# Side-chain changes in a minibinder against Spx

The target was the regulatory protein Spx from Rhodobacterales, possibly a single domain of it.

Target sequence: MNHVYGIPNCTTVRKARKFMEAEGHEHAFTAFAKADDLPTLIRGWVERAGLETVLNARSATFQALDDVDKERAVADSAHAIALMSADPRLIKRPVLDTGAAVLTGFDEAAWRATL

Starting binder: NWWDSLSRSEQRRLRIRRMIEQHEEIQEELRDFLRRRFGPNGEERVEEGGEEAELRRELGEFIFASVDDMTVDELERTLRRMRRLLRRVRRIAQ

Predicted structure:
């Protein structure tokens, strides 16, 4: 079962879900804010796809963090997971979990190749 | 002075933080203006093709936007547009 995570009103999330529906891919959706155990989800995504895939390090929100936090986040995945758990804005969105793969951000070619 | 004593990295970080704050502040002022000028539901009493119709569309573009997905460059560009709109809104409100 394909599962999409993100923020419901985010334009990119809506585009990704519309793409999946148009291509005939069923999916469940869970908002980051509604996830029962977001830290465990994030840890799993990082373990499977790597921290650079999950952490939105280019965002203004991340760039506004103290230098110590930014340095630790990129060097220590446990710290990054804690930051993303406390502030889901730091997670690249949407997150697509197909069971076999984890993708972040919507890229039509990448998603079509994976789905 | 205090600012000059900061590292270049710290200065950049604080500048980004200020841009995020400005986005929130301007967004709230634009939202308040929309409610006062066009009603809580954005009543459609504007004539087609006029400045009022364009103003309402521009307000709608910014009042629901989130900084969460923006890179720093995107935030800078968005703030420039919002500041321009804010100046127009303040002139009308006078």

All structures and outcomes described here were computed from models of the binding interface, and none was measured.

## Trial 1: S9R/D68H/D69R/V72A

In the starting binder, S9 on helix 1 hydrogen-bonded to target D67, and V72 on helix 3 rested against target A60 and Q63. Loop residues D68 and D69 formed salt bridges with target R89 and R93, respectively. With all four replaced, predicted affinity was far lower, and the binder could not be placed reliably. Removing acids and adding an arginine beside the target's arginines was a plausible cause, although no change was isolated.

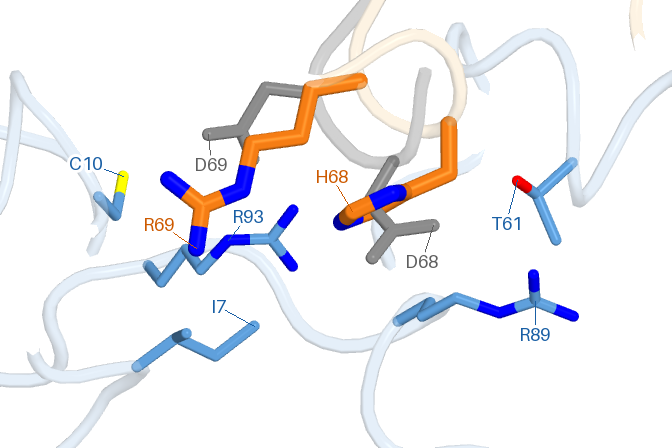
D68H and D69R laid onto the earlier pose near target T61, R89 and R93, with old side chains gray, new ones orange and target residues blue. Here and below, any dashes link polar atoms that lie close in one sampled model; the text counts only contacts that most of the models share.

## Trial 2: S9R/R13K/R17K/D69A

S9R was now combined with changes to binder R13, which lay against target A64 and L65 and paired with target D66; R17, which grazed A64; and D69, the partner of target R93. This set was expected to hurt greatly, and the starting sequence remained the working design. Without a trustworthy model of the complex, the loss could not be traced to particular contacts.

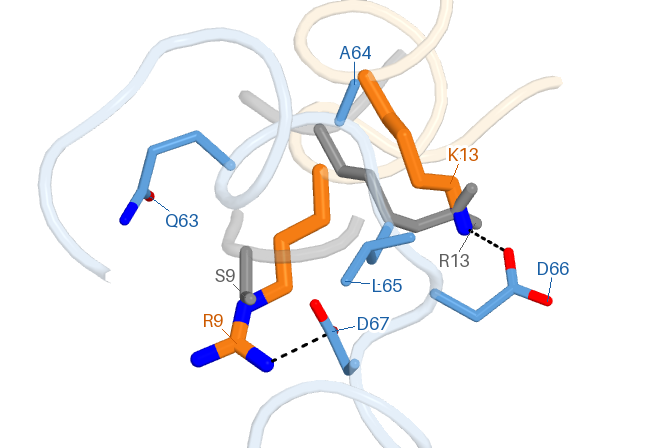
R13K and S9R beside target residues Q63 through D67.

## Trial 3: D69Q

Binder D69, salt-bridged to target R93, became a longer, neutral glutamine. Predicted affinity rose, and D69Q entered the working design. Q69 lay against R93 and hydrogen-bonded to target N56, while binder R17 settled onto target A64 and binder D68 lost its bridge to R89. Reach and hydrogen bonding seemed to matter more here than charge.

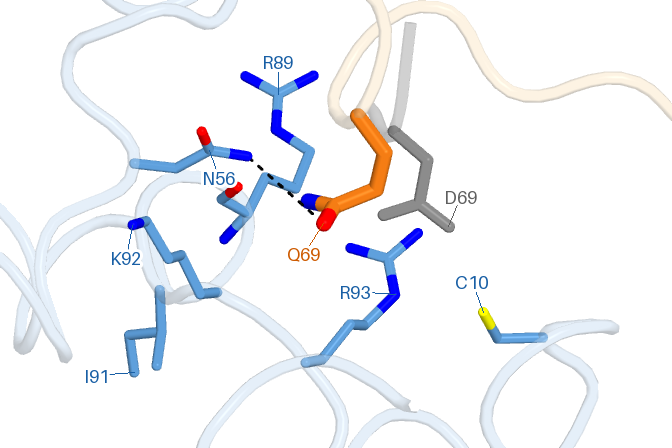
D69Q among target N56, R89, I91 and R93.

## Trial 4: S66R

S66, in the same binder loop, only brushed target R93. An arginine in its place gave much lower predicted affinity and no dependable binding geometry. A bulky positive side chain was probably repelled by R93.

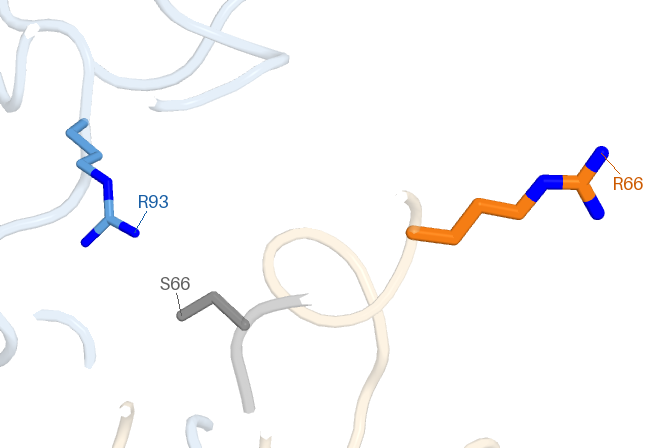
S66R superimposed on the earlier pose, next to target R93.

## Trial 5: R13L

On binder helix 1, R13 stretched across target A64, L65 and D66, forming a salt bridge with the last. Leucine was expected to help greatly and was kept. L13 touched just A64. Binder D68 gained a backbone hydrogen bond to target N56, while Q69 lost its bond to N56 and I16 its contact with target A60. A compact hydrophobic group may have suited the alanine surface, but the contacts did not explain so large a gain.

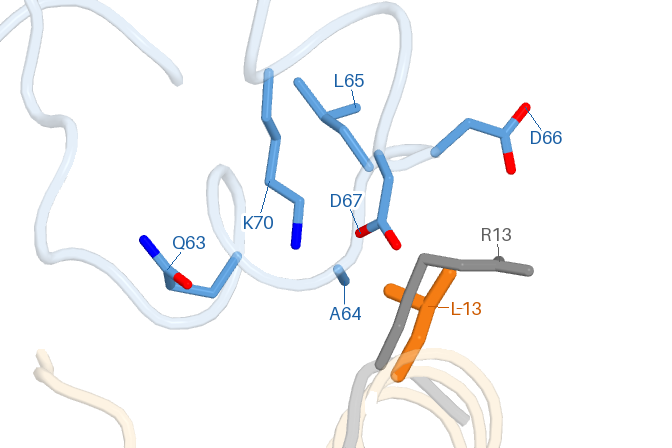
R13L facing target A64, L65 and D66.

## Trial 6: D68I

Isoleucine replaced binder D68, which now paired with target R93, leaned on R89, and hydrogen-bonded to T61 and, through its backbone, N56. Predicted affinity fell steeply, leaving the binder's position uncertain. The likely problem was a branched hydrocarbon that offered neither charge nor side-chain hydrogen bonds to a polar, basic site.

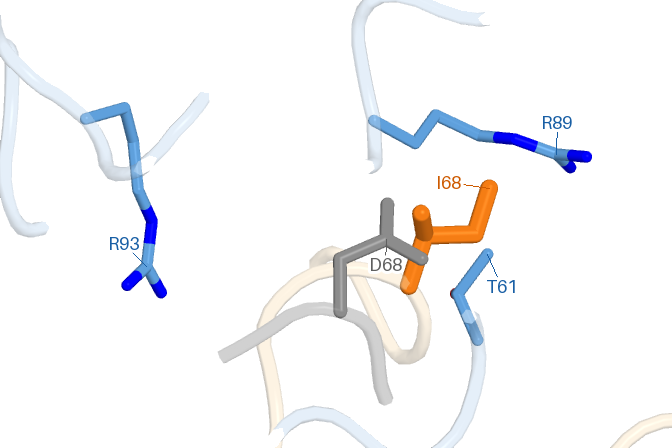
D68I with target T61, R89 and R93.

## Trial 7: I20L/Q22E/G42A/S66D

Binder I20 on helix 1 sat against target A60, and S66 now hydrogen-bonded to target R93. Q22 on helix 1 and G42 in a loop had no consistent partner. Together the changes raised predicted affinity, and all four were carried forward.

L20 stayed on A60. The binder's new D66 formed a salt bridge with R93, nestled against target C10 and T12, and hydrogen-bonded to T12's side chain and backbone. Binder E24 paired with target R89, F64 made a backbone bond to T11, and I16 regained A60, although D68 lost its earlier bonds to N56 and T61. An acid among these donors looked the likeliest source of the gain, but S66D was not tested alone.

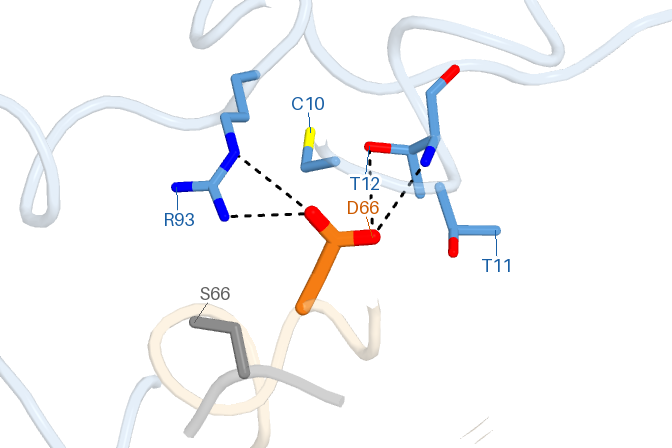
S66D beside target C10, T11, T12 and R93.

## Trial 8: L13R/R31E/G60V/F62L

Of these binder residues, only L13 steadily touched the target, at A64. R31 lay farther along helix 1, and G60 and F62 were on helix 2. The combination was expected to hurt. R13 recovered its bridge to target D66, but binder R12, while bonding to target Q63, came near the like-charged K70, and binder D66 no longer packed against T12. Either these shifts or effects within the binder's helices could have been responsible.

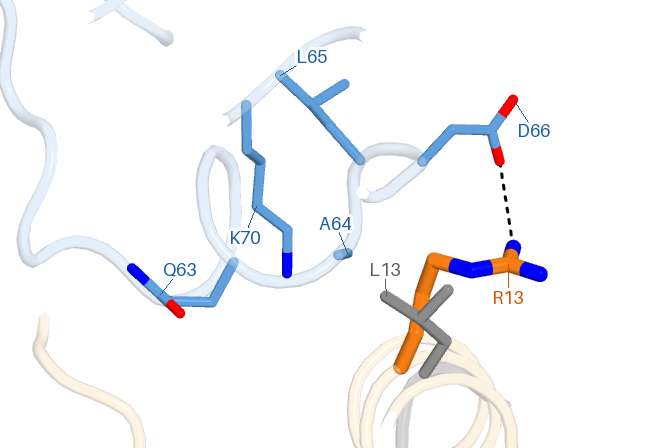
L13R near target A64, L65, D66 and K70.

## Trial 9: D68Q

Binder D68, which bridged to target R93, rested on R89 and bonded through its backbone to T61, became glutamine. Predicted affinity was lower. Q68 kept the R89 and T61 contacts and added a hydrogen bond to T61, but the salt bridge disappeared. Binder D66 and Q69 also loosened their holds on target T12 and N56, suggesting that the aspartate helped seat the whole loop.

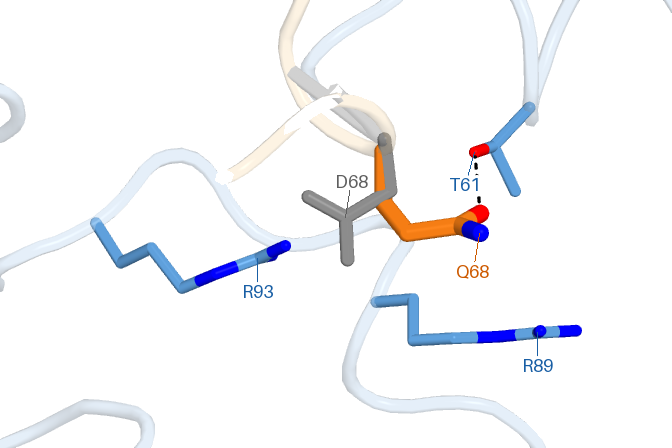
D68Q alongside target T61, R89 and R93.

## Trial 10: L20I/E47Q/F64N/V72I

Binder L20 and V72 both touched target A60, with V72 also on Q63. Loop residue E47 paired with target R14, and F64 on helix 2 bonded backbone to backbone with target T11. Changing all four lowered predicted affinity. Both isoleucines retained their partners, but the R14 bridge and the backbone-to-backbone bond were lost, as was binder E24's bridge to R89. These polar losses may have mattered, though no single change could be blamed.

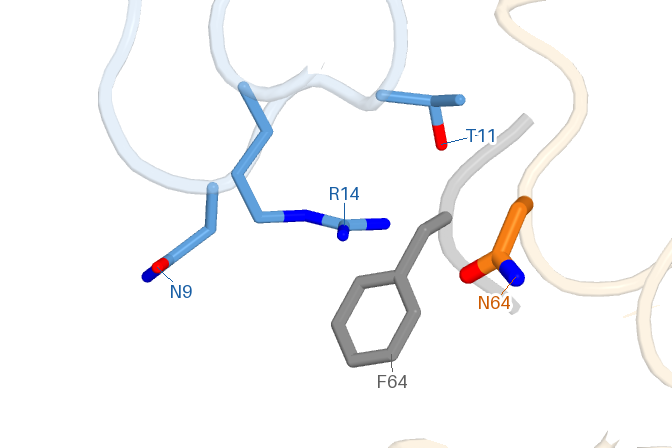
F64N next to target N9, T11 and R14.

## Trial 11: L13R

Binder L13, resting on target A64, returned to arginine, this time alone. Predicted affinity was essentially unchanged, and the working design kept leucine. R13 maintained the A64 contact and formed salt bridges with target D66 and D67. Leucine's advantage in trial 5 therefore seemed to depend on the surrounding sequence, and the loss in trial 8 probably involved the accompanying changes.

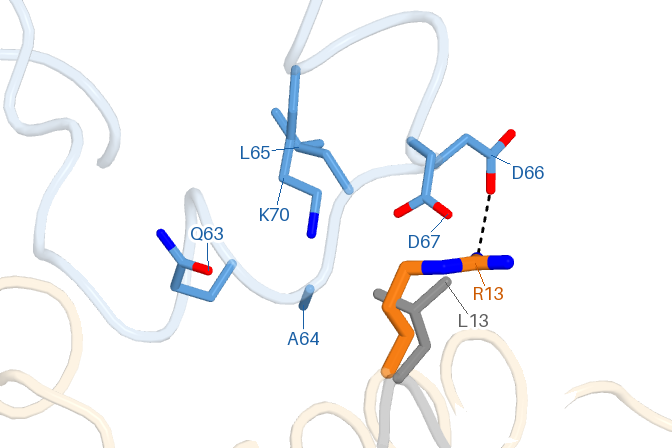
L13R opposite target A64, D66 and D67.

## Trial 12: D66I

Binder D66 touched target C10, hydrogen-bonded to T12 and paired with R93. Substituting isoleucine was expected to hurt severely, and no reliable complex emerged. Its nonpolar side chain presumably left the T12 donors and the R93 charge unsatisfied.

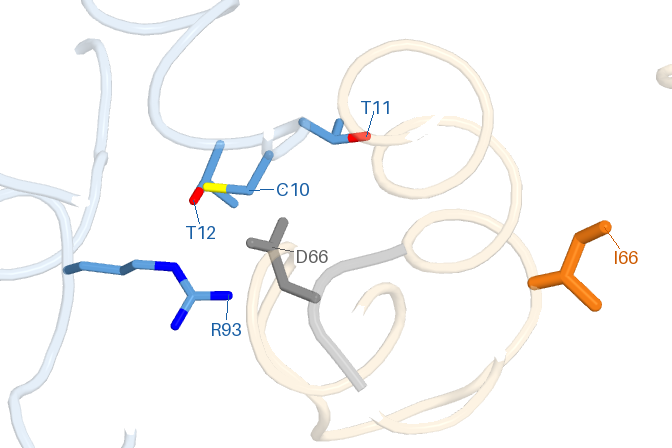
D66I laid onto the earlier pose beside target C10, T12 and R93.

## Trial 13: R17N

On binder helix 1, R17 lay over target A64, hydrogen-bonded to its backbone and reached target D66 for a salt bridge. With asparagine, predicted affinity was far lower. N17 preserved the backbone hydrogen bond but lost the packing and the bridge, which pointed to arginine's length and charge as the useful features.

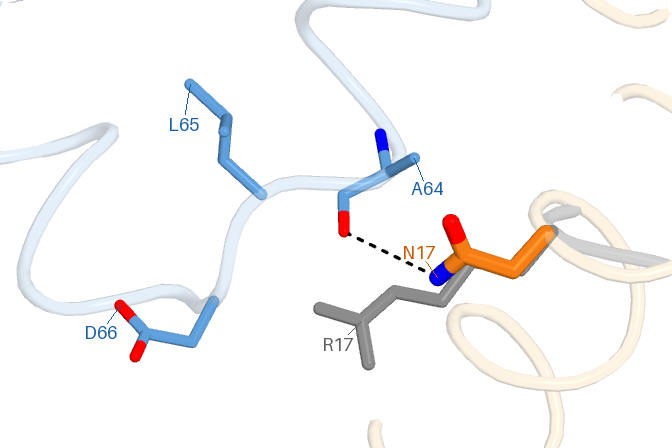
R17N with target A64, L65 and D66.

## Trial 14: L20M

Binder L20, seated on target A60, became the longer, more flexible methionine. The change was expected to hurt. M20 reached target T61 as well as A60, but binder E24 lost its bridge to R89, binder D66 lost its packing against T12, and binder R12 approached target K70. The extra reach may have disturbed the fit elsewhere.

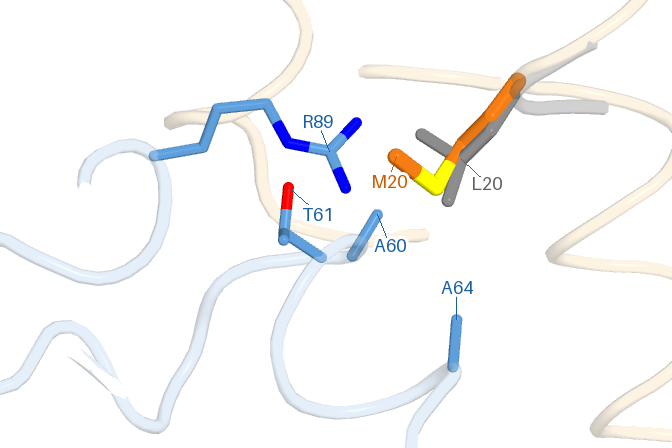
L20M near target A60, T61, A64 and R89.

## Trial 15: D66V

Valine replaced binder D66, the loop acid engaging target C10, T12 and R93. Predicted affinity dropped sharply, and the modelled placement was unreliable. Since valine is close to aspartate in size, lost polarity or added branching seemed a better explanation than bulk.

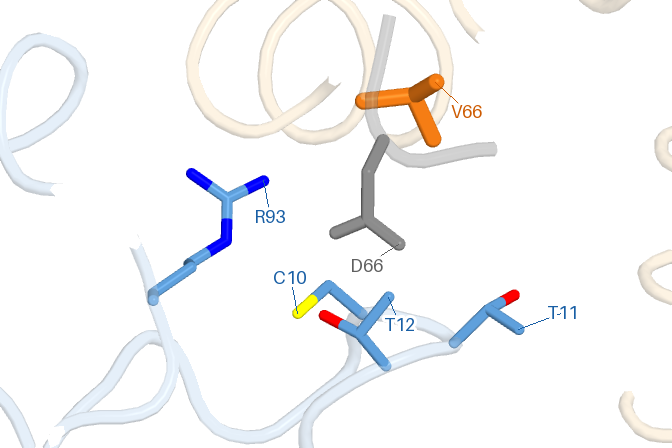
D66V superimposed on the earlier pose near target C10, T12 and R93.

## Trial 16: Q69N

Binder Q69 lay along target R93 and hydrogen-bonded to N56 and to the backbone of R89, I91 and R93. Shortening it to asparagine lowered predicted affinity. N69 still bonded to N56 and R93 but no longer to R89 or I91. Binder D68 gained a bridge to R89 as E24 lost one, and binder D66 partly released T12. The amide apparently needed glutamine's extra methylene to span this site.

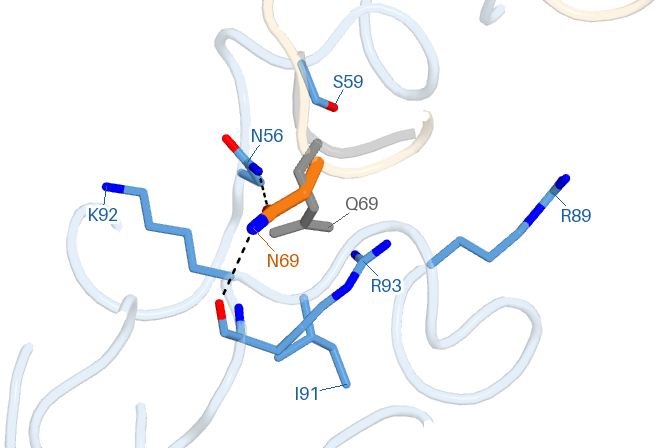
Q69N among target N56, R89, I91 and R93.

## Trial 17: L13G/F64M/Q69M/L75F

Binder L13 covered target A64, F64 bonded to T11, Q69 held the polar network around N56 and R93, and L75 on helix 3 skimmed A60. The four changes together were expected to hurt. F75 made fuller contact with A60, but G13 scarcely reached the target, and M69 lay on R93 without hydrogen bonds. The backbone-to-backbone bonds from binder position 64 to T11 and from M70 to A60 also disappeared. The added packing probably could not offset these combined losses.

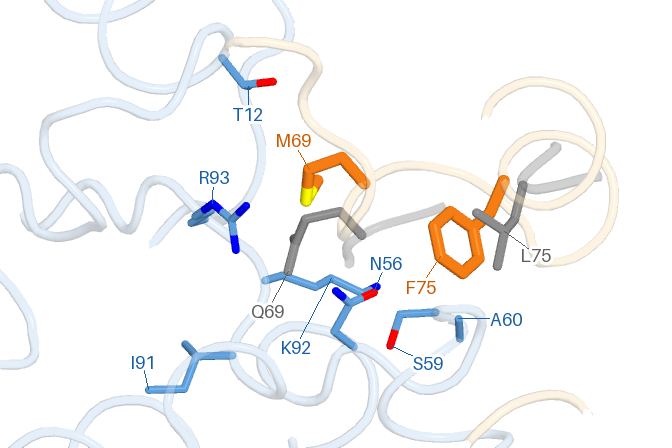
Q69M and L75F with target N56, A60, I91 and R93.

## Trial 18: A65R

Binder A65, at the start of the loop after helix 2, made only glancing contact with target T11. Arginine left predicted affinity about the same and was not kept. R65 lay against target I7 and bonded through its backbone to N9 and R93, while binder D66 picked up T11. However, binder F64 released T11 and E24 lost its bridge to R89, so gains and losses appeared to cancel.

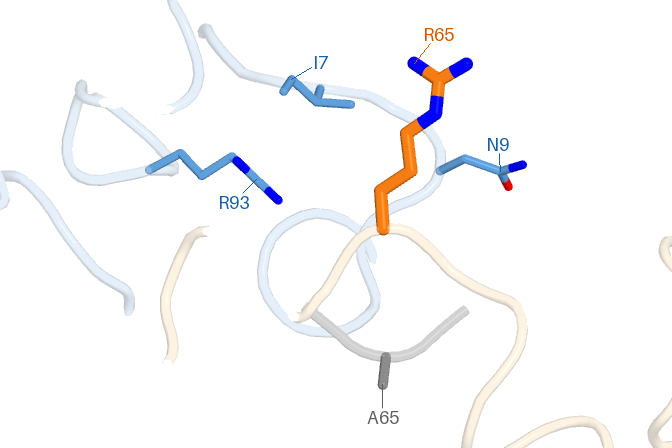
A65R near target I7, N9 and R93, with the old binder laid onto the new pose.

## The final design: R13L/I20L/Q22E/G42A/S66D/D69Q

The best design was the one from trial 7, which also carried D69Q and R13L. Its predicted affinity was far higher than that of the start, and its interface was modelled with confidence.

Final binder: NWWDSLSRSEQRLLRIRRMLEEHEEIQEELRDFLRRRFGPNAEERVEEGGEEAELRRELGEFIFADVDQMTVDELERTLRRMRRLLRRVRRIAQ

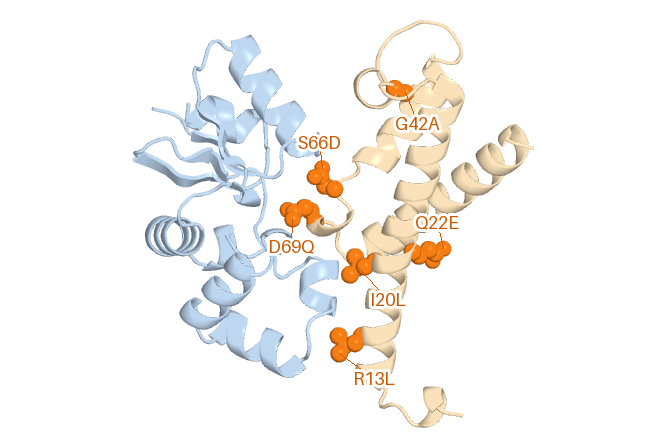
The final complex, with the target pale blue, the binder pale orange and side chains that differ from the start as orange spheres.

## What Spx wanted from a binder

The predictions favored a polar binder loop fitted around target R93. This meant aspartate at 66 to engage T12 and R93, aspartate at 68 to lie on R89 and pair with R93, and glutamine at 69 to reach N56 and the neighbouring backbone. Backbone bonds from binder F64 and M70 flanked this loop, while E24 and E47 paired with target R89 and R14.

Over target A60, Q63 and A64, the preferred models placed aliphatic side chains at binder positions 16, 20 and 72, with leucine ahead of methionine at 20. They also favored arginine at 17, long enough to reach target D66. Position 13 accepted either leucine or arginine in the final background.

The predictions argued most strongly against positive charge at binder position 66, branched hydrophobic residues at 66 or 68, and a short, neutral replacement for R17. Neutralizing D68 or shortening Q69 was also expected to weaken binding.